# Fitting a nanobody to the MPN domain of Rxyl_1530

The target is the MPN domain of Rxyl_1530, a UPF0758 protein from Rubrobacter xylanophilus.

Target sequence: VISSPADVDGLLRGRIANLDREHFVVVLLNTKNEVIEAPTISVGTLSSSLVHPREVFKPAIRASAASVVLAHNHPSGRVEPSREDREVTGRVAEAGGIIGIEVLDHVIVGEGYFSMKEHGML

Starting nanobody: QLQLVESGGGLVQAGGSLRLSCTASGSTDDMGWFRQGPGKEREFVAYIFSDGGSTYYADSVKGRFTISRDNAKNTLYLQMNSLKSEDTAVYYCAAVAFLSGRFRTVWGKGTRVTVSS

Modelled complex:
């Protein structure tokens, strides 16, 4: 069950925190906030062309997800979001609001974690 | 101040067709259609991603409705075929747009579709 950004960090830390490229992961959740799956959407520098809302919501729709959490790492290990991280997050969240699959948070995992929701960015 | 104006609604017999349009006053990202029937909550109908071709439909309209867009005219379309009485609703256009430094969803005022049996 995912109830906090710490749960997302705990889920993904061993998988992506120390990788030398950016891995963008979408955690798919059911109505009880249980993890359905957490596919990697892209590998490489985070950009709107690599993380298009279509690429997030195709697997989410296929899995009948009720909501999603976005996550990625920075190769440096620093967890502060870039401007592009914030813009991609906003774009995906707006699409989710229309489609009916809410984006609950975007968690950056590295030396600690950063929750965009906790910092008012969502 | 992005505005969305729907048109093309009207009265149509069951089995018939109707084409809705939604004209945006400026640039948009993803766009979609919602509807609200009498005594019902607003429901998702169709969505078209800004990549120009990827679409998603509610199960209740799949195969009968086609969403499309003409970016040169800032216009979204919904072709509705094989209409049923349960398709009776006010249809709303929605668009994602980058406004005042962030992405926002803008809604139109709706156009009424009545399907008579």

The site is mostly helical. One stretch of the target, His52 to Ile61, includes the basic Arg54 and Lys58. Another runs from the charged Glu87, Arg91 and Glu94 to the nonpolar Ala95, Ile98 and Ile99.

Each mutant alters the incumbent, the best binder so far. Numbering is sequential along each chain and follows no antibody scheme. All structures and binding outcomes here are computational estimates, and none has been measured.

## Around the target's Arg91 and Arg54

The binder's Phe103 lies against target Gly90, Arg91 and Glu94. What does Phe103 to Lys do?

Prediction: The mutant scores far below the starting design, with no reliable pose. Lysine might pair with the glutamate, but it probably covers the helix poorly and may repel the arginine.

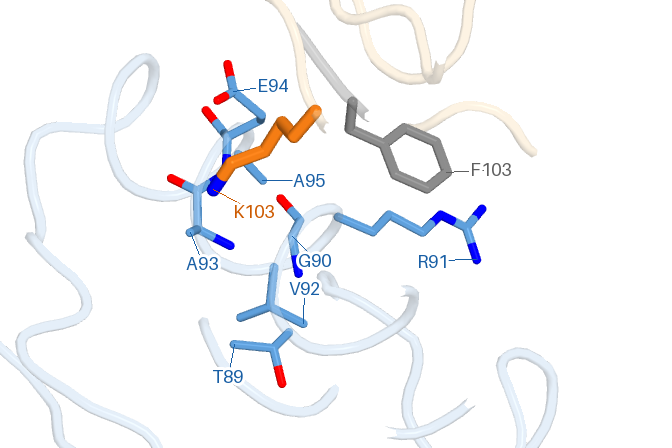
Phe103 to Lys is overlaid on the earlier pose near target Gly90, Arg91 and Glu94, with the old side chain gray, the new one orange and target residues blue. In every panel, a dashed line is a polar contact in that particular model; the text goes by what most predictions agree on, which may be fewer bonds.

Binder Ser54 touches target Arg54, Tyr56 rests on target Ile61 and Ile99, and Phe98 grazes target Glu87. What follows from Ser54 to Thr, Tyr56 to Arg and Phe98 to Glu?

Prediction: Predicted binding is much weaker, and the binder's placement is uncertain. Putting a charge against two isoleucines is a plausible cost, though no substitution is isolated.

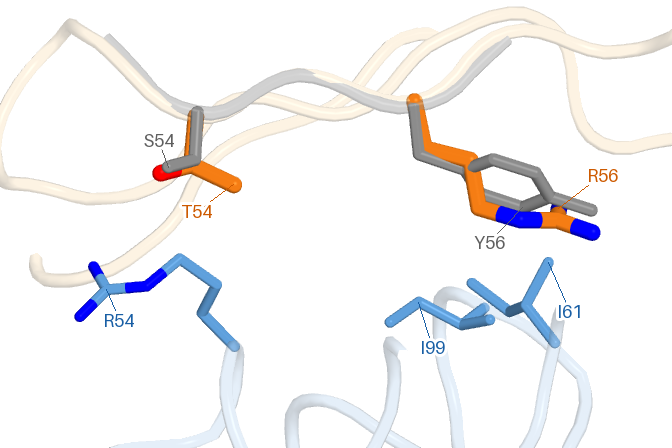
Tyr56 to Arg and Ser54 to Thr are overlaid on the earlier pose beside target Arg54, Ile61 and Ile99.

Binder Phe49 meets target His52, Pro53, Arg54 and Ile99, Tyr56 covers target Ile61 and Ile99, and Val96 touches target Glu94. How do Phe49 to Tyr, Tyr56 to Phe and Val96 to Asn fare?

Prediction: The set is predicted to be very harmful, leaving no trustworthy contacts to explain why. Similar size evidently does not make side chains interchangeable.

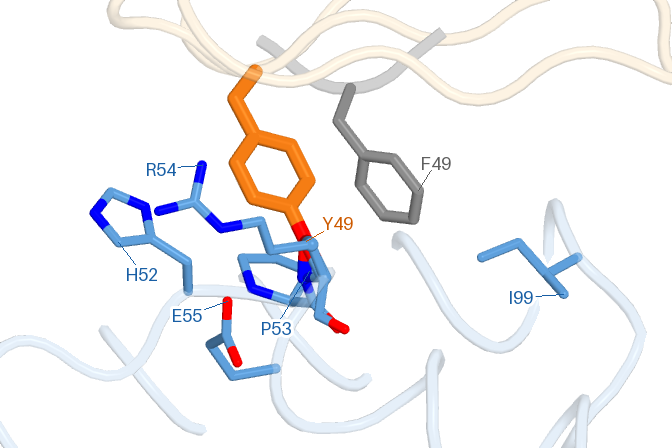
Phe49 to Tyr appears with target His52, Pro53, Arg54 and Ile99.

Binder Asp29 and Asp51 form salt bridges with target Arg91 and Arg54, respectively, and binder Ser54 also touches the latter. What about Asp29 to Trp, Asp51 to Trp and Ser54 to Glu?

Prediction: This mutant is far inferior by the score and has no convincing pose. Trading salt bridges for bulky rings may cost more than the new glutamate can repay.

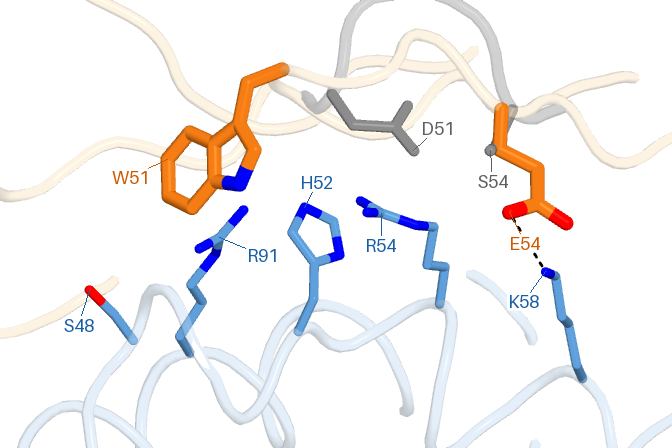
Asp51 to Trp and Ser54 to Glu appear with target His52, Arg54, Lys58 and Arg91.

Binder Phe49, Asp51 and Ser54 all meet target Arg54, with the ring also reaching target His52, Pro53 and Ile99. What comes of Phe49 to His, Asp51 to Glu and Ser54 to Phe?

Prediction: Predicted binding is much stronger, and this mutant becomes the incumbent. His49 lies against target His52 and Arg54, Glu51 keeps the salt bridge, and Phe54 spreads over target Arg54, Phe57 and Lys58. Elsewhere, binder Phe44 reaches target Ile98, Tyr47 leaves target Ala95, and Ser50 loses its hydrogen bonds to target His52 and Arg91. Aromatic rings pack well along arginine and lysine side chains, which may contribute, but the credit belongs to the whole set.

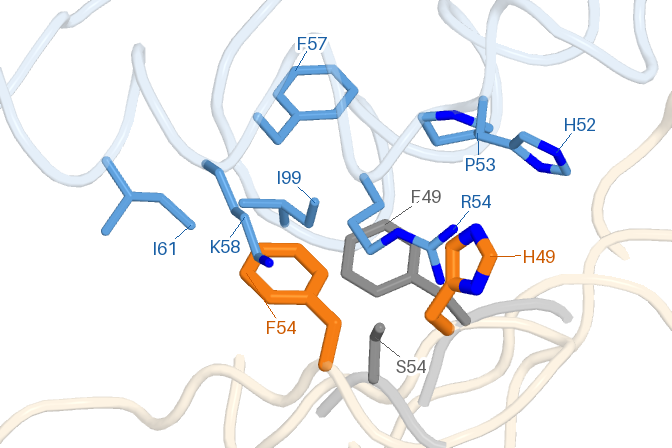
Phe49 to His and Ser54 to Phe appear with target His52, Arg54, Phe57 and Lys58.

## From the target's glutamates to His52 and Pro53

In the incumbent, binder Phe98 rests against target Glu87. How does Phe98 to Asp compare?

Prediction: It scores far lower, and no dependable pose emerges. The likely costs are lost packing and repulsion between neighboring carboxylates.

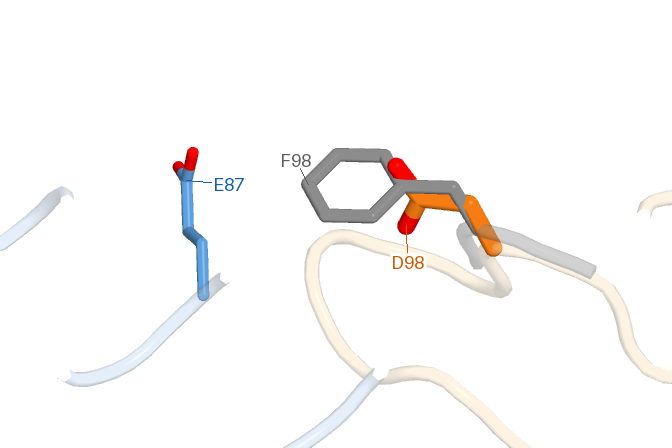
Phe98 to Asp is shown beside target Glu87.

Binder His49 touches target His52 and Arg54, Gly52 has no steady partner, and Thr105 hydrogen-bonds to target Glu94, partly through backbone atoms. What happens with His49 to Gln, Gly52 to Asp and Thr105 to His?

Prediction: Together they are predicted to diminish binding greatly, and the pose is unresolved. Disturbing the threonine's hydrogen bonds is one possible cause among several.

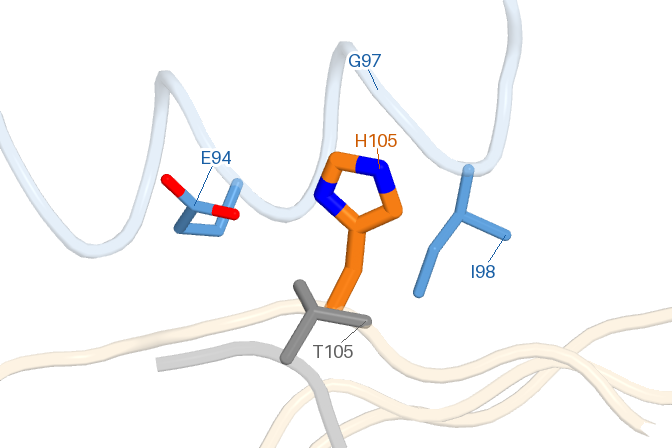
Thr105 to His appears with target Glu94, Gly97 and Ile98.

Binder Asp30 sits against target Pro53. What does Asp30 to Ser bring?

Prediction: The substitution is predicted to boost binding, and the mutant becomes the incumbent. Ser30 touches target Ala95, while binder His49 gains a hydrogen bond to target His52. A small neutral residue probably suits these nonpolar surroundings better than a carboxylate, which is costly to take out of water.

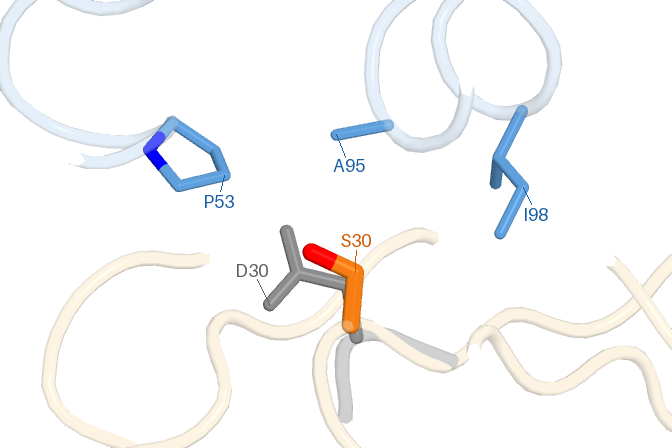
Asp30 to Ser is shown with target Pro53, Ala95 and Ile98.

Binder His49 now hydrogen-bonds to target His52 and lies against both it and Arg54. What if the original ring returns, through His49 to Phe?

Prediction: The reversal scores far below the incumbent. Phe49 meets target Pro53, Arg54 and Phe57, without the hydrogen bond. Binder Val96 and Thr105 gain contact with target Ile98, but binder Asp29, Ser30 and Phe44 lose packing. This single substitution shows that histidine matters here, perhaps because its polar ring helps position the binder.

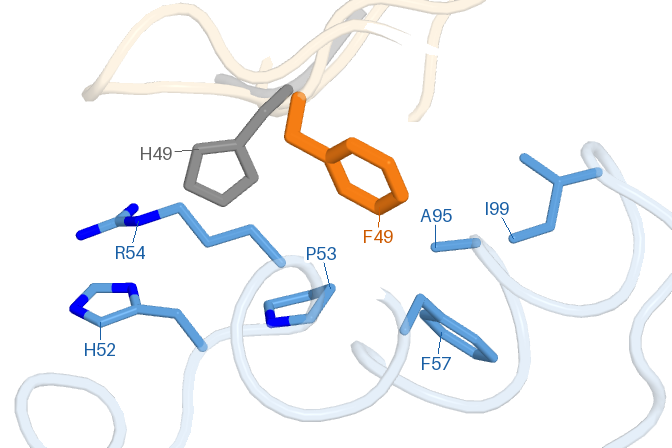
His49 to Phe appears with target His52, Pro53, Arg54 and Phe57.

## The helix face around the target's Glu94

Binder Phe103 still covers target Gly90 and Arg91. How does Phe103 to Glu fare beside that arginine?

Prediction: Predicted binding is much weaker, with no credible pose. Both charges have now fared badly here, suggesting that the exposed helix surface at the glycine favors a broad nonpolar ring.

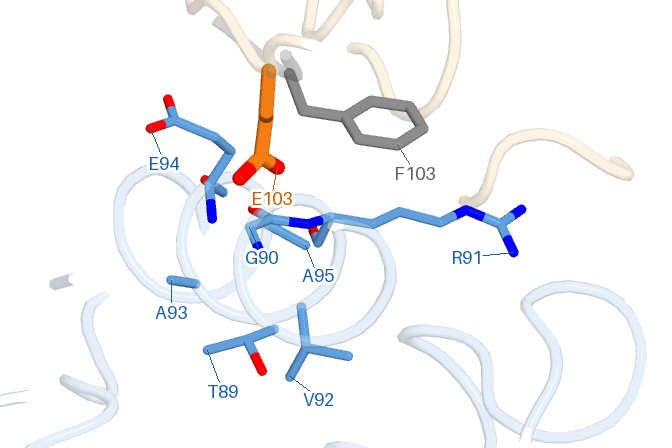
Phe103 to Glu is overlaid on the earlier pose near target Gly90, Arg91 and Glu94.

Binder Val96 touches target Glu94. What does one more carbon, Val96 to Ile, do?

Prediction: It is predicted to be very harmful. Ile96 reaches target Glu94, Ala95 and Ile98, while binder Ser30 loses its contact with that alanine. The extra bulk may shift a snug fit, though the contacts hardly explain so large a drop.

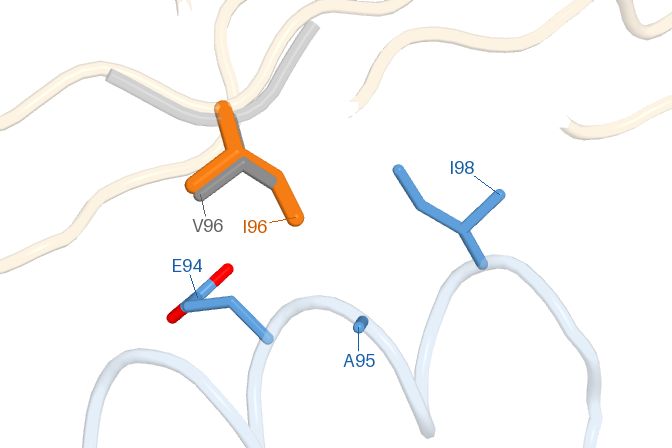
Val96 to Ile is shown with target Glu94, Ala95 and Ile98.

Binder Arg104 only brushes target Glu94. What is the effect of Arg104 to His?

Prediction: By the score the mutant is far inferior, and its placement is uncertain. So light a contact does not explain this; the arginine may support its own loop or supply a useful charge.

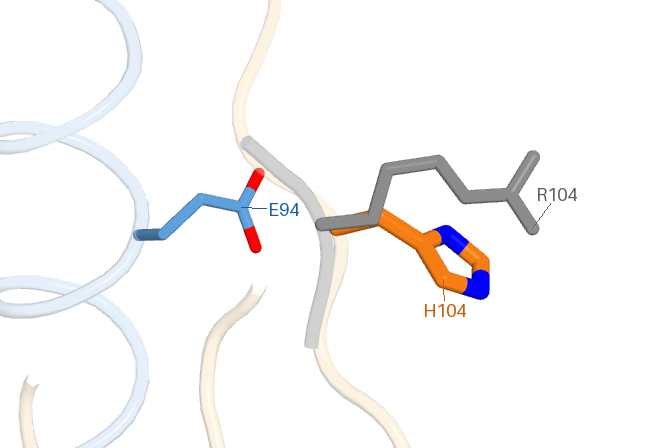
Arg104 to His is overlaid on the earlier pose beside target Glu94.

## The target's nonpolar patch and its borders

Binder Ser30 touches target Ala95, Phe54 spans target Arg54, Phe57, Lys58 and Ile61, and Phe98 meets target Glu87. What results from Ser30 to Ile, Phe54 to Thr and Phe98 to Lys?

Prediction: The mutant scores below the incumbent. Ile30 reaches target Ala95, Ile98 and Ile99, but Thr54 keeps only target Arg54. Lys98 forms a salt bridge with target Glu87 while approaching the like-charged Arg83. Among other shifts, binder His49 loses its hydrogen bond and Glu51 gains a backbone one to target Arg54. The losses apparently outweigh the gains, though the blame cannot be apportioned.

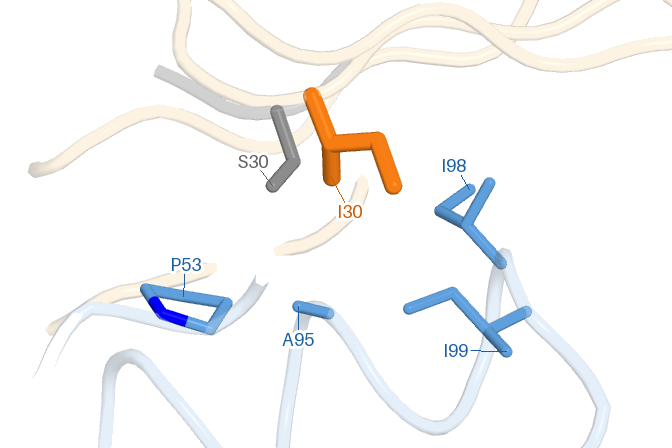
Ser30 to Ile appears with target Pro53, Ala95, Ile98 and Ile99.

Back at binder Val96, against target Glu94, what does Val96 to Ala do?

Prediction: It is predicted to diminish binding sharply, leaving no reliable pose. With smaller and larger side chains both disfavored, this position seems closely matched to valine.

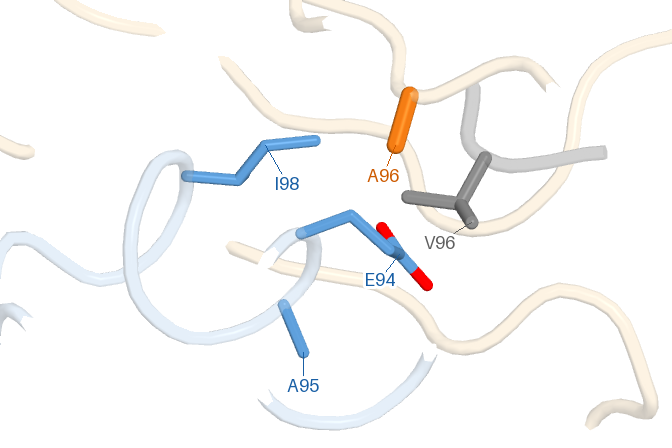
Val96 to Ala is shown with target Glu94, Ala95 and Ile98.

Binder Gly32 grazes target Ile98, Phe98 rests on target Glu87, and Arg104 skims target Glu94. How do Gly32 to Asp, Phe98 to Val and Arg104 to Tyr compare?

Prediction: The combination scores far below the incumbent and cannot be placed with confidence. A carboxylate crowding the isoleucine could be responsible, as could either other substitution.

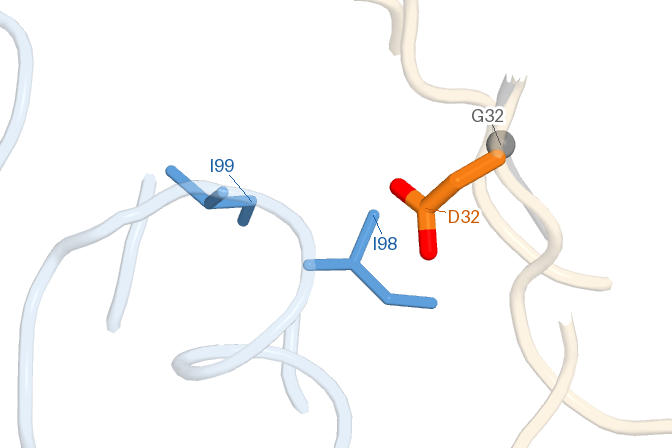
Gly32 to Asp is overlaid on the earlier pose near target Ile98 and Ile99.

Binder Ser30 sits by target Ala95 in the nonpolar patch. What happens with Ser30 to Phe?

Prediction: Predicted binding is far weaker, without a settled pose. There is probably too little room for a ring, however well its chemistry matches.

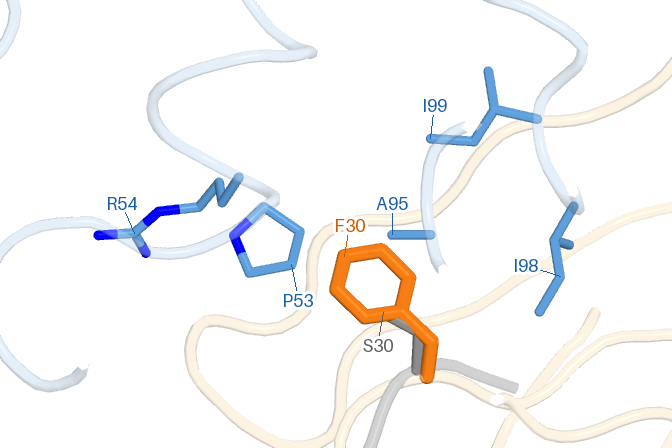
Ser30 to Phe is overlaid on the earlier pose near target Pro53, Ala95, Ile98 and Ile99.

Binder Tyr56 lies across target Ile61 and Ile99. What about Tyr56 to Asn?

Prediction: The substitution is predicted to be very harmful, and no convincing complex emerges. A short polar amide presumably cannot cover both isoleucines as the ring does.

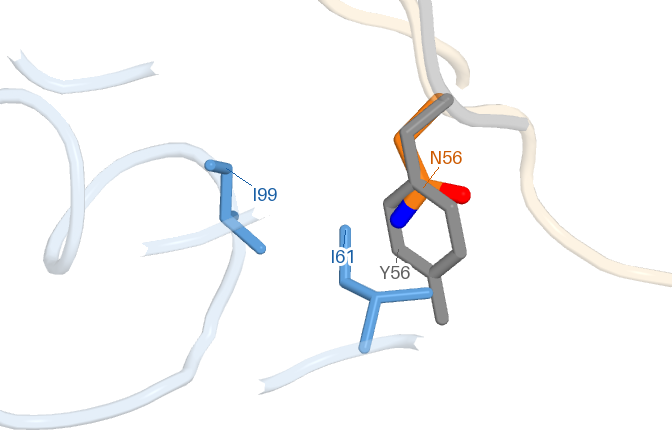
Tyr56 to Asn is overlaid on the earlier pose beside target Ile61 and Ile99.

Binder Tyr47 now covers target Ala95, Ile98 and Ile99, Phe98 meets target Glu87, and Arg104 lightly touches target Glu94. What follows from Tyr47 to Val, Phe98 to Arg and Arg104 to Tyr?

Prediction: The mutant scores far below the incumbent and adopts a different pose. Val47 grazes target Glu118 and His119, Arg98 rests on target Ser3, and Tyr104 brushes target Lys117. Lost aromatic packing may undermine the original site, but no substitution can be singled out.

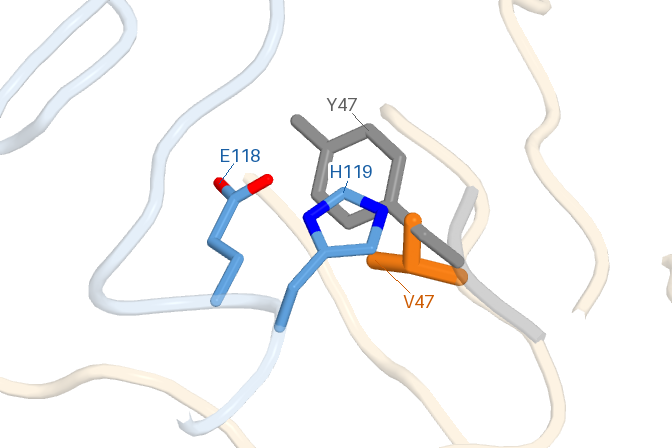
Tyr47 to Val is shown near target Glu118 and His119, with the old binder laid onto the new pose.

## What the target wants from a binder

The best design carries Asp30 to Ser, Phe49 to His, Asp51 to Glu and Ser54 to Phe. It scores far above the start, and its interface is predicted with confidence.

Final sequence: QLQLVESGGGLVQAGGSLRLSCTASGSTDSMGWFRQGPGKEREFVAYIHSEGGFTYYADSVKGRFTISRDNAKNTLYLQMNSLKSEDTAVYYCAAVAFLSGRFRTVWGKGTRVTVSS

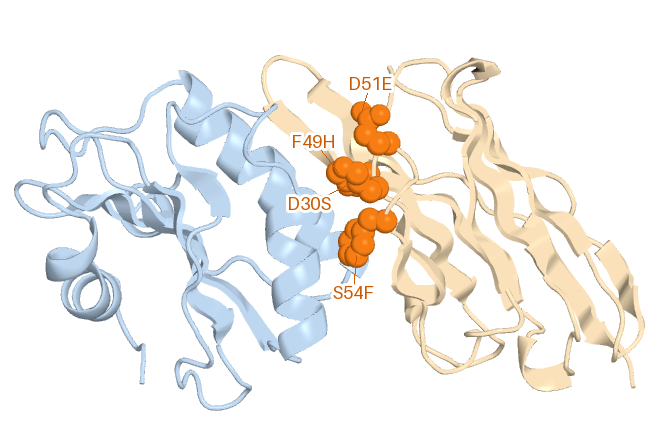
The final complex shows the target in pale blue and the binder in pale orange, with side chains that differ from the start as orange spheres.

The predictions favor aromatic cover, even beside charged target residues. Binder Phe34, Phe44, Tyr47 and Tyr56 together cover the target's isoleucine-rich patch. Binder Phe54 spans target Arg54, Phe57, Lys58 and Ile61, Phe98 rests on target Glu87, and Phe103 covers target Gly90 and Arg91. Single substitutions support the rings at binder positions 56, 98 and 103 most directly.

They also favor well-placed polar partners, most clearly binder His49 hydrogen-bonded to target His52. Binder Asp29 pairs with target Arg91 and Thr105 with target Glu94, though neither is tested alone. A small neutral residue suits binder position 30, valine suits 96, and Arg104 is worth keeping despite its slight contact.

The predictions argue against trading interface rings for charged or short polar side chains, and against adding bulk at binder positions 30 or 96 merely to touch more of the target.